The target is a viral cathepsin, listed with butterflies (Papilionoidea) as its source, and the sequence used here may be only one domain of the protein.

Target sequence: MATSASELKRPFYDVNDAEALFEKFVKDFNKSYKDDADREKHYQAFIKSLHTINELNSRGGSATYGINQFADYTEDEHICCCMNKRSKC

The binding site spans a helix around target residues 48–59, the loop that follows through Phe70, and a partly helical stretch from Glu75 to Asn84. The binder is a nanobody, with binding loops CDR1, CDR2 and CDR3.

Starting nanobody: QVQLVETGGGLVQPGGSLRLSCTASGFSISPYAMTWYRQAPGKQRELVAVISKSGDRTNYTDSVRGRFTISRDNTKNMVYLQMNSLKPEDTAVYYCNVRMLSSWGQGTQVTVSS

This is the structural model for those sequences.
Amino acid sequence: MATSASELKRPFYDVNDAEALFEKFVKDFNKSYKDDADREKHYQAFIKSLHTINELNSRGGSATYGINQFADYTEDEHICCCMNKRSKC
Amino acid sequence: QVQLVETGGGLVQPGGSLRLSCTASGFSISPYAMTWYRQAPGKQRELVAVISKSGDRTNYTDSVRGRFTISRDNTKNMVYLQMNSLKPEDTAVYYCNVRMLSSWGQGTQVTVSS
């Protein structure tokens, strides 16, 4: 894809919709969690990602941020599970 | 204005070394884990390396482990990728990213060929 990055839309995620956004995210990326506490932990990490996405997108620039498979990753998961080593973290 | 600029790419022979730099402007990288991605022609982008916000933890994809080193300097707002023992399969455009969230700058081309 040639350099048409200026044509890409920058998402904004209203955090008041976070529950609905998380439910769609879980479905879209086939997420499963050990228990309710684990789900809640990942939901909070997802909310932090929404805030980060909105903040970085609001400042402009050439980069575009958005929800992807890593949006619910905790700090430990960012380090441990990013490289095809899924169950070892 | 948020910007991540990757530099340091180039043409190198197999076994050679390159050091990539990622300069951030318009925001501080200090609160975020940072990643390097790469994309070879005709392939999907793949994660290469990740470094925690403090720099005390790192991880790598298996194909580069032991050869590449990610580091950061939060006071200079920069992230680095030291690439040693380069192989033709390392040929790709390399991108710096915030917390593995979608972010695509121009990248820096690394070409390893004899």
């Amino acid at each position: 894809m040639a350099t048409s990055a200026s044509e890409l839309k920058r998402p904004f995620y209203d955090v008041n919709d976070a529950e609905a956004l998380f439910e769609k995210f879980v479905k879209d990326f086939n997420k499963s969690y050990k228990d309710d506490a684990d789900r809640e932990k990942h939901y909070q990490a997802f909310i932090k990602s929404l805030h980060t996405i909105n903040e970085l997108n609001s400042r402009g620039g050439s980069a575009t941020y958005g929800i992807n498979q890593f949006a619910d990753y905790t700090e430990d998961e960012h380090i441990c599970c990013c490289m095809n080593k899924r169950s070892k973290c | 204005q948020v910007q991540l600029v990757e530099t340091g790419g180039g043409l190198v022979q197999p076994g050679g070394s390159l050091r990539l730099s990622c300069t951030a402007s318009g925001f501080s990288i200090s609160p975020y884990a940072m990643t390097w991605y790469r994309q070879a022609p005709g392939k999907q982008r793949e994660l290469v390396a990740v470094i925690s916000k403090s720099g005390d933890r790192t991880n790598y994809t298996d194909s580069v482990r032991g050869r590449f080193t990610i580091s950061r300097d939060n006071t200079k707002n920069m992230v680095y990728l030291q690439m040693n023992s380069l192989k033709p399969e390392d040929t790709a455009v390399y991108y710096c990213n915030v917390r593995m969230l979608s972010s695509w700058g121009q990248g820096t081309q690394v070409t390893v060929s004899s």

Residues are numbered sequentially along each chain, without an antibody numbering scheme. All structures and changes in binding described here come from computation, not experiment.

## Aromatics at 57 and 103

What happens when the starting nanobody receives p.Arg57Phe and p.Ser103Tyr? The predicted effect is strongly negative. Originally, CDR2's Arg57 forms a salt bridge with target Asp76, and CDR3's Ser103 makes a backbone hydrogen bond with target Thr64. The candidate has no reliably modelled binding position, so contacts cannot explain the result.

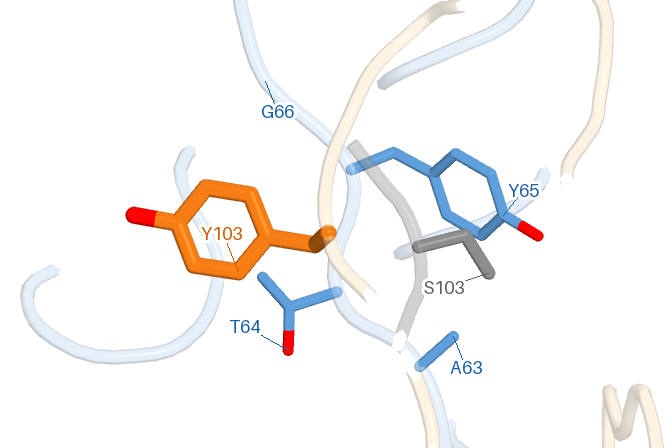
Binder p.Ser103Tyr beside target Thr64 and Tyr65, with the old side chain gray, the new one orange and target residues blue. These views use one predicted model apiece and draw its polar contacts as dashes; some don't hold up in repeat predictions, and the text doesn't count them.

## Leucine at 99

Does CDR3 benefit from p.Arg99Leu? The mutation is predicted to boost binding and enters the working design. Arginine hydrogen-bonds to target His78 and rests against it, while leucine keeps only the packing. This partly enclosed spot may suit a nonpolar group better than a charge that must shed water.

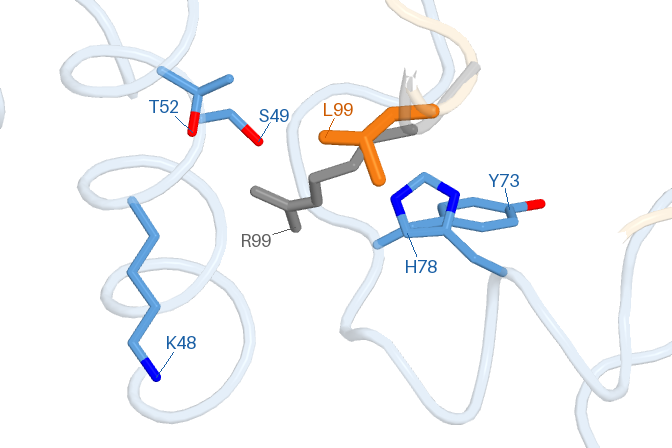
Binder p.Arg99Leu near target Thr52, Tyr73 and His78.

## Tyrosine at 33

How does p.Ala33Tyr fare in CDR1? It is expected to hurt. Alanine only grazes target Glu75 and Ile79, and tyrosine lies against both. However, binder Ser52 loses contact with Ile79, and binder Asn59 loses its hydrogen bond to target Cys80, suggesting that the ring displaces CDR2.

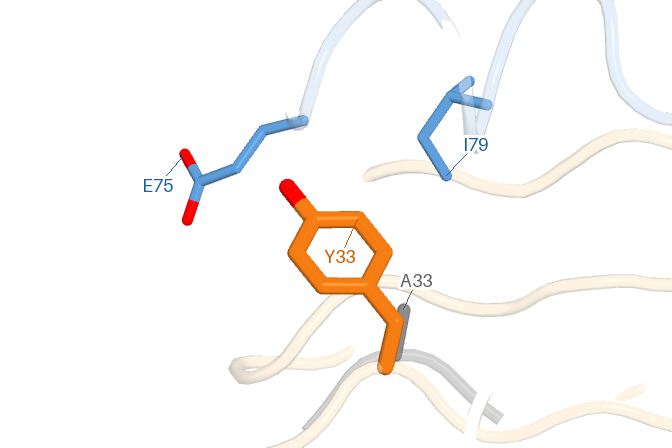
Binder p.Ala33Tyr beside target Glu75 and Ile79.

## Positions 57 and 101

What about p.Arg57Lys with p.Leu101Tyr? The candidate comes out behind in the prediction. Lysine preserves the salt bridge to target Asp76. In CDR3, tyrosine gains a hydrogen bond to target Ser49 but gives up leucine's backbone bond with target Gly66.

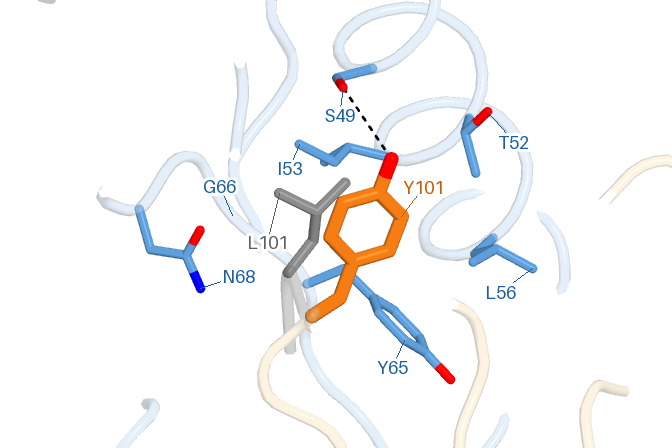
Binder p.Leu101Tyr among target Ser49, Thr52, Ile53 and Tyr65.

## Position 101 alone

And p.Leu101Tyr by itself? Predicted affinity decreases, so this mutation is a setback even without the lysine. The same exchange of hydrogen bonds occurs, and contact with target Ala71 disappears. The larger ring may keep the loop from settling against target Gly66.

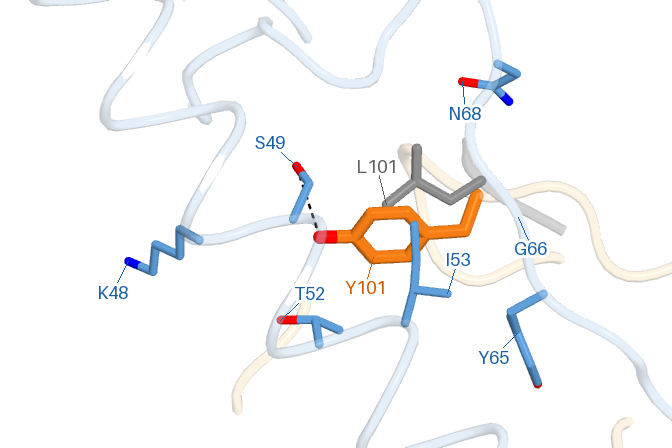
Binder p.Leu101Tyr near target Ser49, Ile53 and Gly66.

## Positions 100 and 102

What follows from p.Met100His and p.Ser102Leu in CDR3? Together they are expected to help, and both join the working design. Methionine lay against target Phe70, His78 and Cys82, whereas histidine meets target Thr52 and Ile53 and hydrogen-bonds to Ser49 and Gly66. Leucine extends serine's contact with target Tyr65 to Thr64 and Gly66, adding a backbone bond with Thr64.

Binder Leu99 inherits methionine's contacts with target Asn68 and Phe70. The loop seems to have slid along by one residue, though neither mutation can be credited alone.

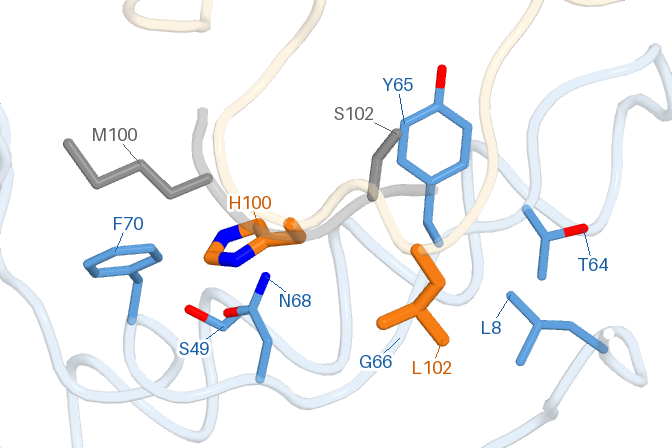
Binder p.Met100His and p.Ser102Leu with target Ser49, Thr64, Tyr65 and Phe70.

## Positions 26 and 97

Can the nanobody accommodate p.Gly26Asn and p.Asn97Val? Predicted affinity decreases sharply. CDR1's Gly26 bonds through its backbone to target Arg59, which asparagine scarcely reaches. In CDR3, valine keeps no stable target contact, and it lacks the amide with which Asn97 bonded to target Tyr65. Either loss could contribute.

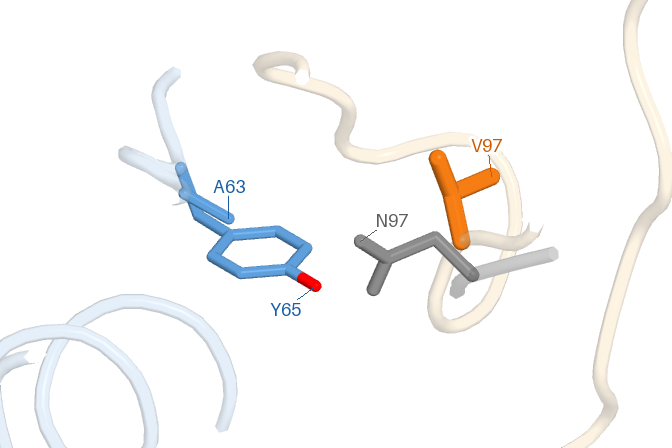
Binder p.Asn97Val near target Ala63 and Tyr65.

## Positions 57 and 103

Where do p.Arg57Lys and p.Ser103His lead? This candidate falls far behind in the prediction. Here lysine loses the salt bridge to target Asp76. Histidine keeps the backbone pairing with target Thr64 but drops serine's other hydrogen bonds to it, and binder Leu99 leaves target Phe70. A small hydroxyl may fit beside Thr64 more easily than a ring.

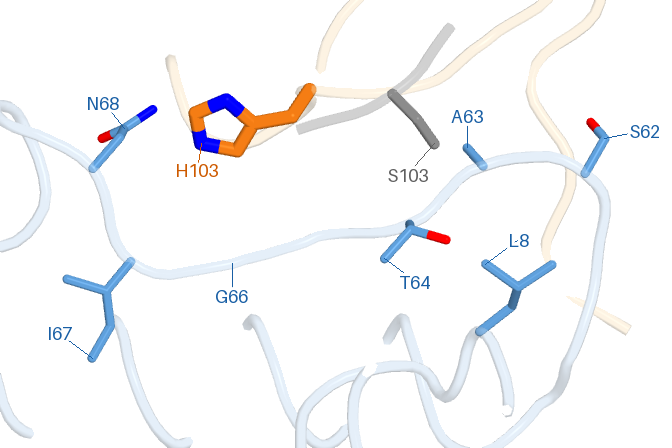
Binder p.Ser103His beside target Thr64 and Gly66.

## Alanine at 102

What does p.Leu102Ala do? It is predicted to diminish binding. Leucine covers target Thr64, Tyr65 and Gly66, while alanine makes only glancing contacts and loses the backbone bond to Thr64. Binder His100 takes target Asn68 and Phe70 back from Leu99, suggesting that leucine at 102 helps hold the loop in its shifted position.

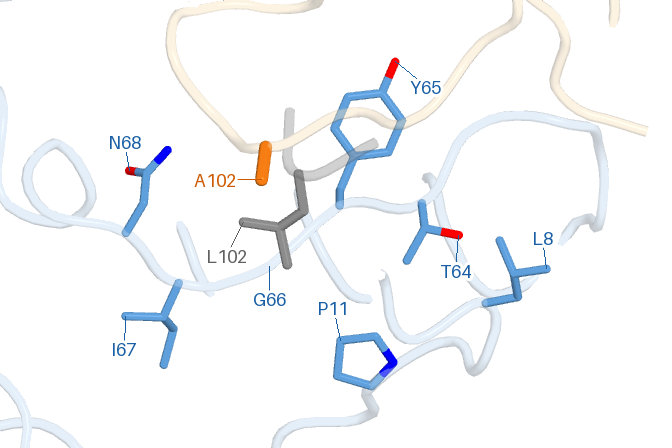
Binder p.Leu102Ala facing target Thr64, Tyr65 and Gly66.

## Positions 98 and 102

How do p.Val98Trp and p.Leu102Asn perform in CDR3? The predicted effect is negative. Tryptophan adds target Thr52 to valine's contacts, but binder His100 loses that same partner. Asparagine keeps the backbone bond to target Thr64, yet its packing shrinks to Tyr65. Crowding at 98 or poorer coverage at 102 could be responsible.

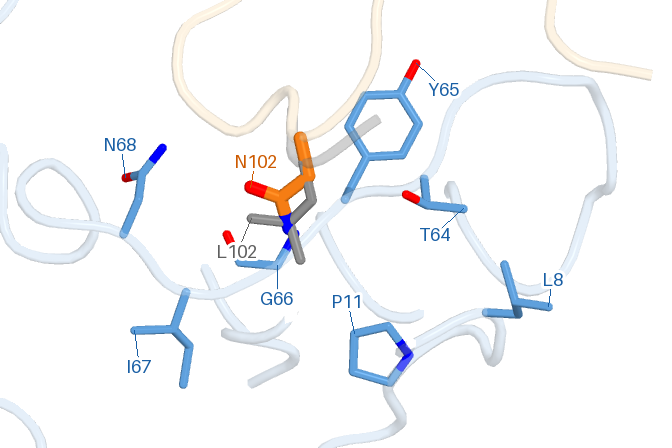
Binder p.Leu102Asn alongside target Thr64, Tyr65 and Gly66.

## Aromatics at 99 and 101

What comes of p.Leu99Phe with p.Leu101Tyr? Predicted affinity increases greatly, and the working design takes both. Phenylalanine retains leucine's contacts with target Asn68, Phe70, His78 and Cys82, perhaps filling that space more fully. Position 101, which touched only target Tyr65, now hydrogen-bonds to target Asn68 and Gln69 and packs against Phe70. Binder Val2 also gains a backbone bond with target Ala63, although binder Asn97 leaves Tyr65.

Tyrosine at 101 was predicted to hurt earlier, when it faced the target's helix. Its new surroundings may suit it better, but its share cannot be separated from phenylalanine's.

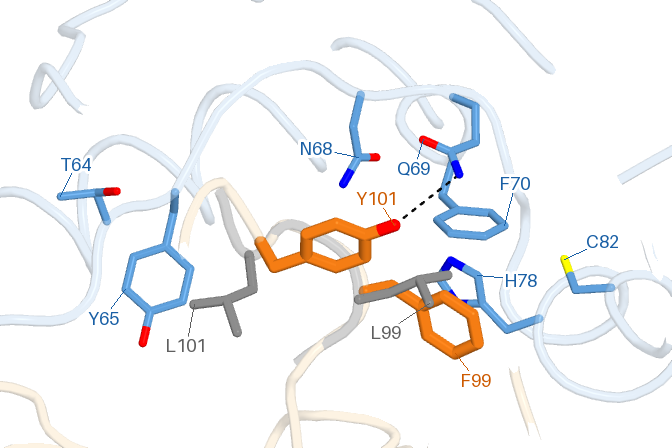
Binder p.Leu99Phe and p.Leu101Tyr with target Asn68, Gln69, Phe70 and His78.

## Charges at 27 and 102

Is there a place for p.Phe27Asp and p.Leu102Arg? The pair is expected to hurt badly. CDR1's Phe27 normally rests on target Leu56 and Arg59, and Leu102 on target Pro11 and Thr64 through Gly66. Charges may be costly at these packed positions, but the model finds no dependable binding arrangement to inspect.

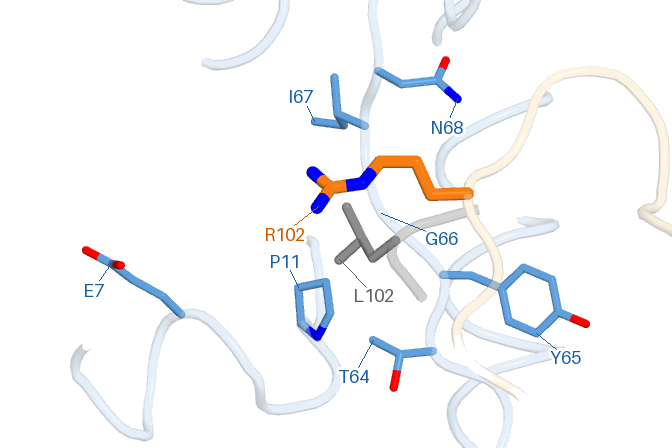
Binder p.Leu102Arg near target Pro11, Thr64 and Tyr65.

## Positions 99 and 102

How does the loop respond to p.Phe99Met and p.Leu102Phe? They are predicted to diminish binding substantially. Methionine keeps only target His78 from phenylalanine's contacts. The ring at 102 trades leucine's partners for target Asn68, losing the Thr64 backbone bond, and binder His100 swings toward target Phe70. Both replacements are nonpolar, so shape probably matters too.

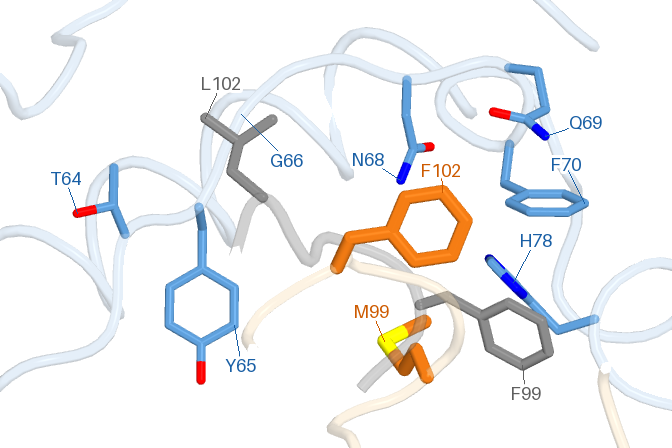
Binder p.Leu102Phe and p.Phe99Met with target Thr64, Asn68, Phe70 and His78.

## Positions 59 and 103

What is the effect of p.Asn59Leu and p.Ser103Asn? The candidate trails the working design in the prediction. In CDR2, leucine adds packing with target Cys80 and Met83 but cannot reproduce asparagine's hydrogen bond to the target's Ile79 backbone. Asn103 bonds to target Ser62 and Thr64, yet loses serine's backbone pairing with Thr64. The new contacts apparently do not compensate.

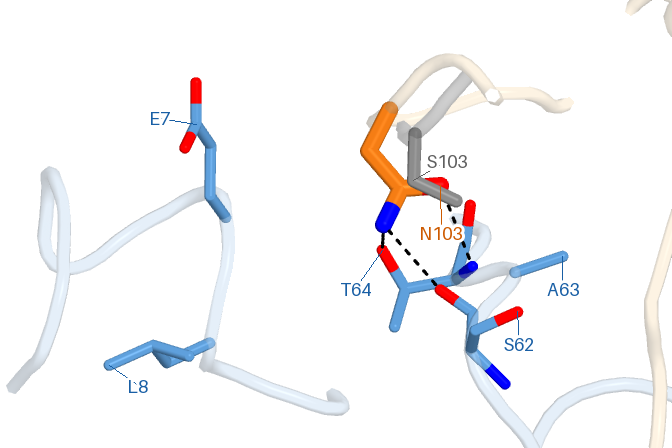
Binder p.Ser103Asn beside target Ser62, Ala63 and Thr64.

## Positions 27 and 99

How does a candidate with p.Phe27Arg and p.Phe99Tyr compare? The predicted effect is markedly negative. Arginine leaves target Leu56 and Arg59 for Glu55. Tyrosine hydrogen-bonds to target Glu75 but abandons Asn68, Phe70 and Cys82, possibly drawn away by its hydroxyl. Binder Val2 also loses backbone bonds to target Gly60 and Ser62.

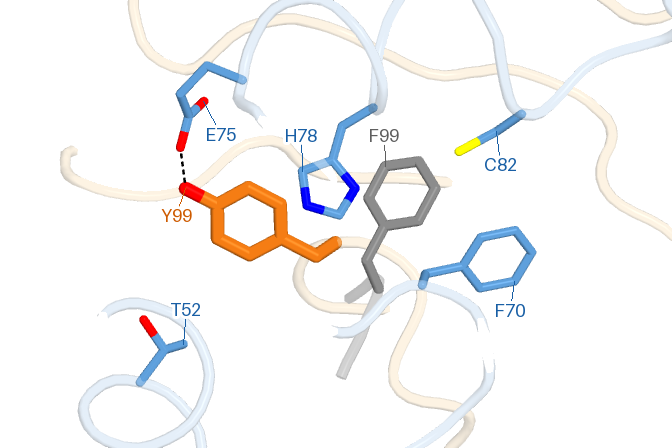
Binder p.Phe99Tyr among target Phe70, Glu75, His78 and Cys82.

## Rings in CDR2

What do p.Arg57His and p.Asn59Tyr bring? Predicted affinity decreases steeply. Histidine, shorter than arginine and usually neutral, still touches target Ile79 but loses the Asp76 salt bridge. Tyrosine exchanges the Ile79 backbone bond for packing on target Cys82 and Met83. Binder Leu47 and Val50 both lose Met83, suggesting that the ring crowds them out.

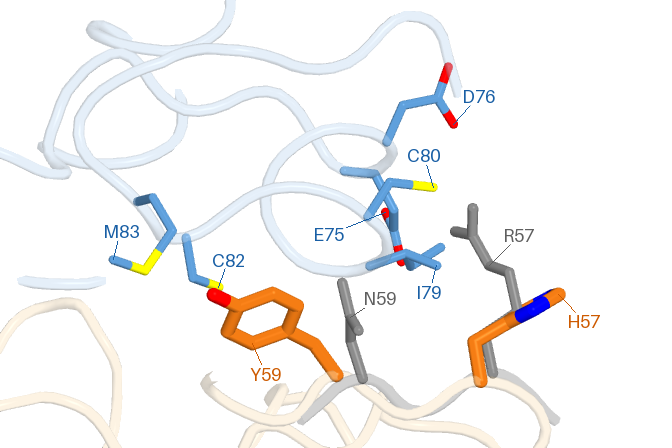
Binder p.Asn59Tyr and p.Arg57His near target Asp76, Ile79, Cys82 and Met83.

## What the target favors

The best design overall carries p.Arg99Phe, p.Met100His, p.Leu101Tyr and p.Ser102Leu, all in CDR3. It comes out far ahead of the start in the prediction, with a confidently modelled interface.

Final nanobody: QVQLVETGGGLVQPGGSLRLSCTASGFSISPYAMTWYRQAPGKQRELVAVISKSGDRTNYTDSVRGRFTISRDNTKNMVYLQMNSLKPEDTAVYYCNVFHYLSWGQGTQVTVSS

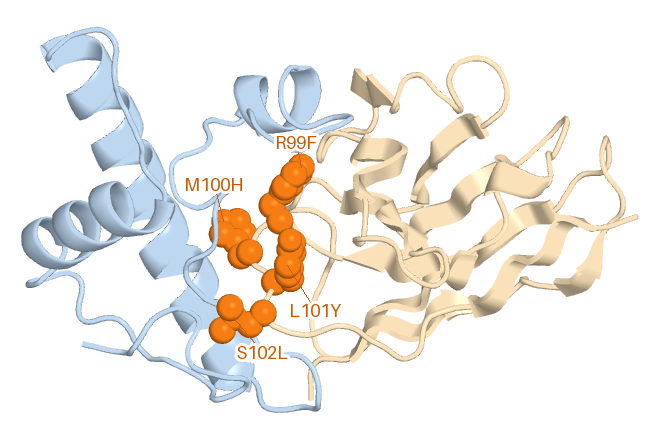
The final complex, with the target pale blue, the binder pale orange and side chains that differ from the start shown as orange spheres.

The predictions favor a CDR3 whose backbone pairs with the target's loop at Thr64, Gly66 and Asn68. Along it, they favor phenylalanine at 99 against target Phe70, His78 and Cys82, histidine at 100 toward target Ser49, and tyrosine at 101 when it can reach target Gln69 and Phe70. Position 102 does best with leucine's branched, nonpolar bulk, and 103 with a small serine.

Around this core, they favor keeping binder Gly26 and Phe27 against the target's helix, with Val2 paired to the adjoining loop. CDR2 fares best with Arg57 reaching target Asp76 and Asn59 bonding to the target's Ile79 backbone.

The predictions discourage tyrosine at binder position 33 and alanine at 102. Charges at 27 or 102 and rings at 57, 59 or 103 also look unpromising, though these were tried only in pairs. Above all, they warn against added side-chain contacts that come at the cost of hydrogen bonds to the target's backbone.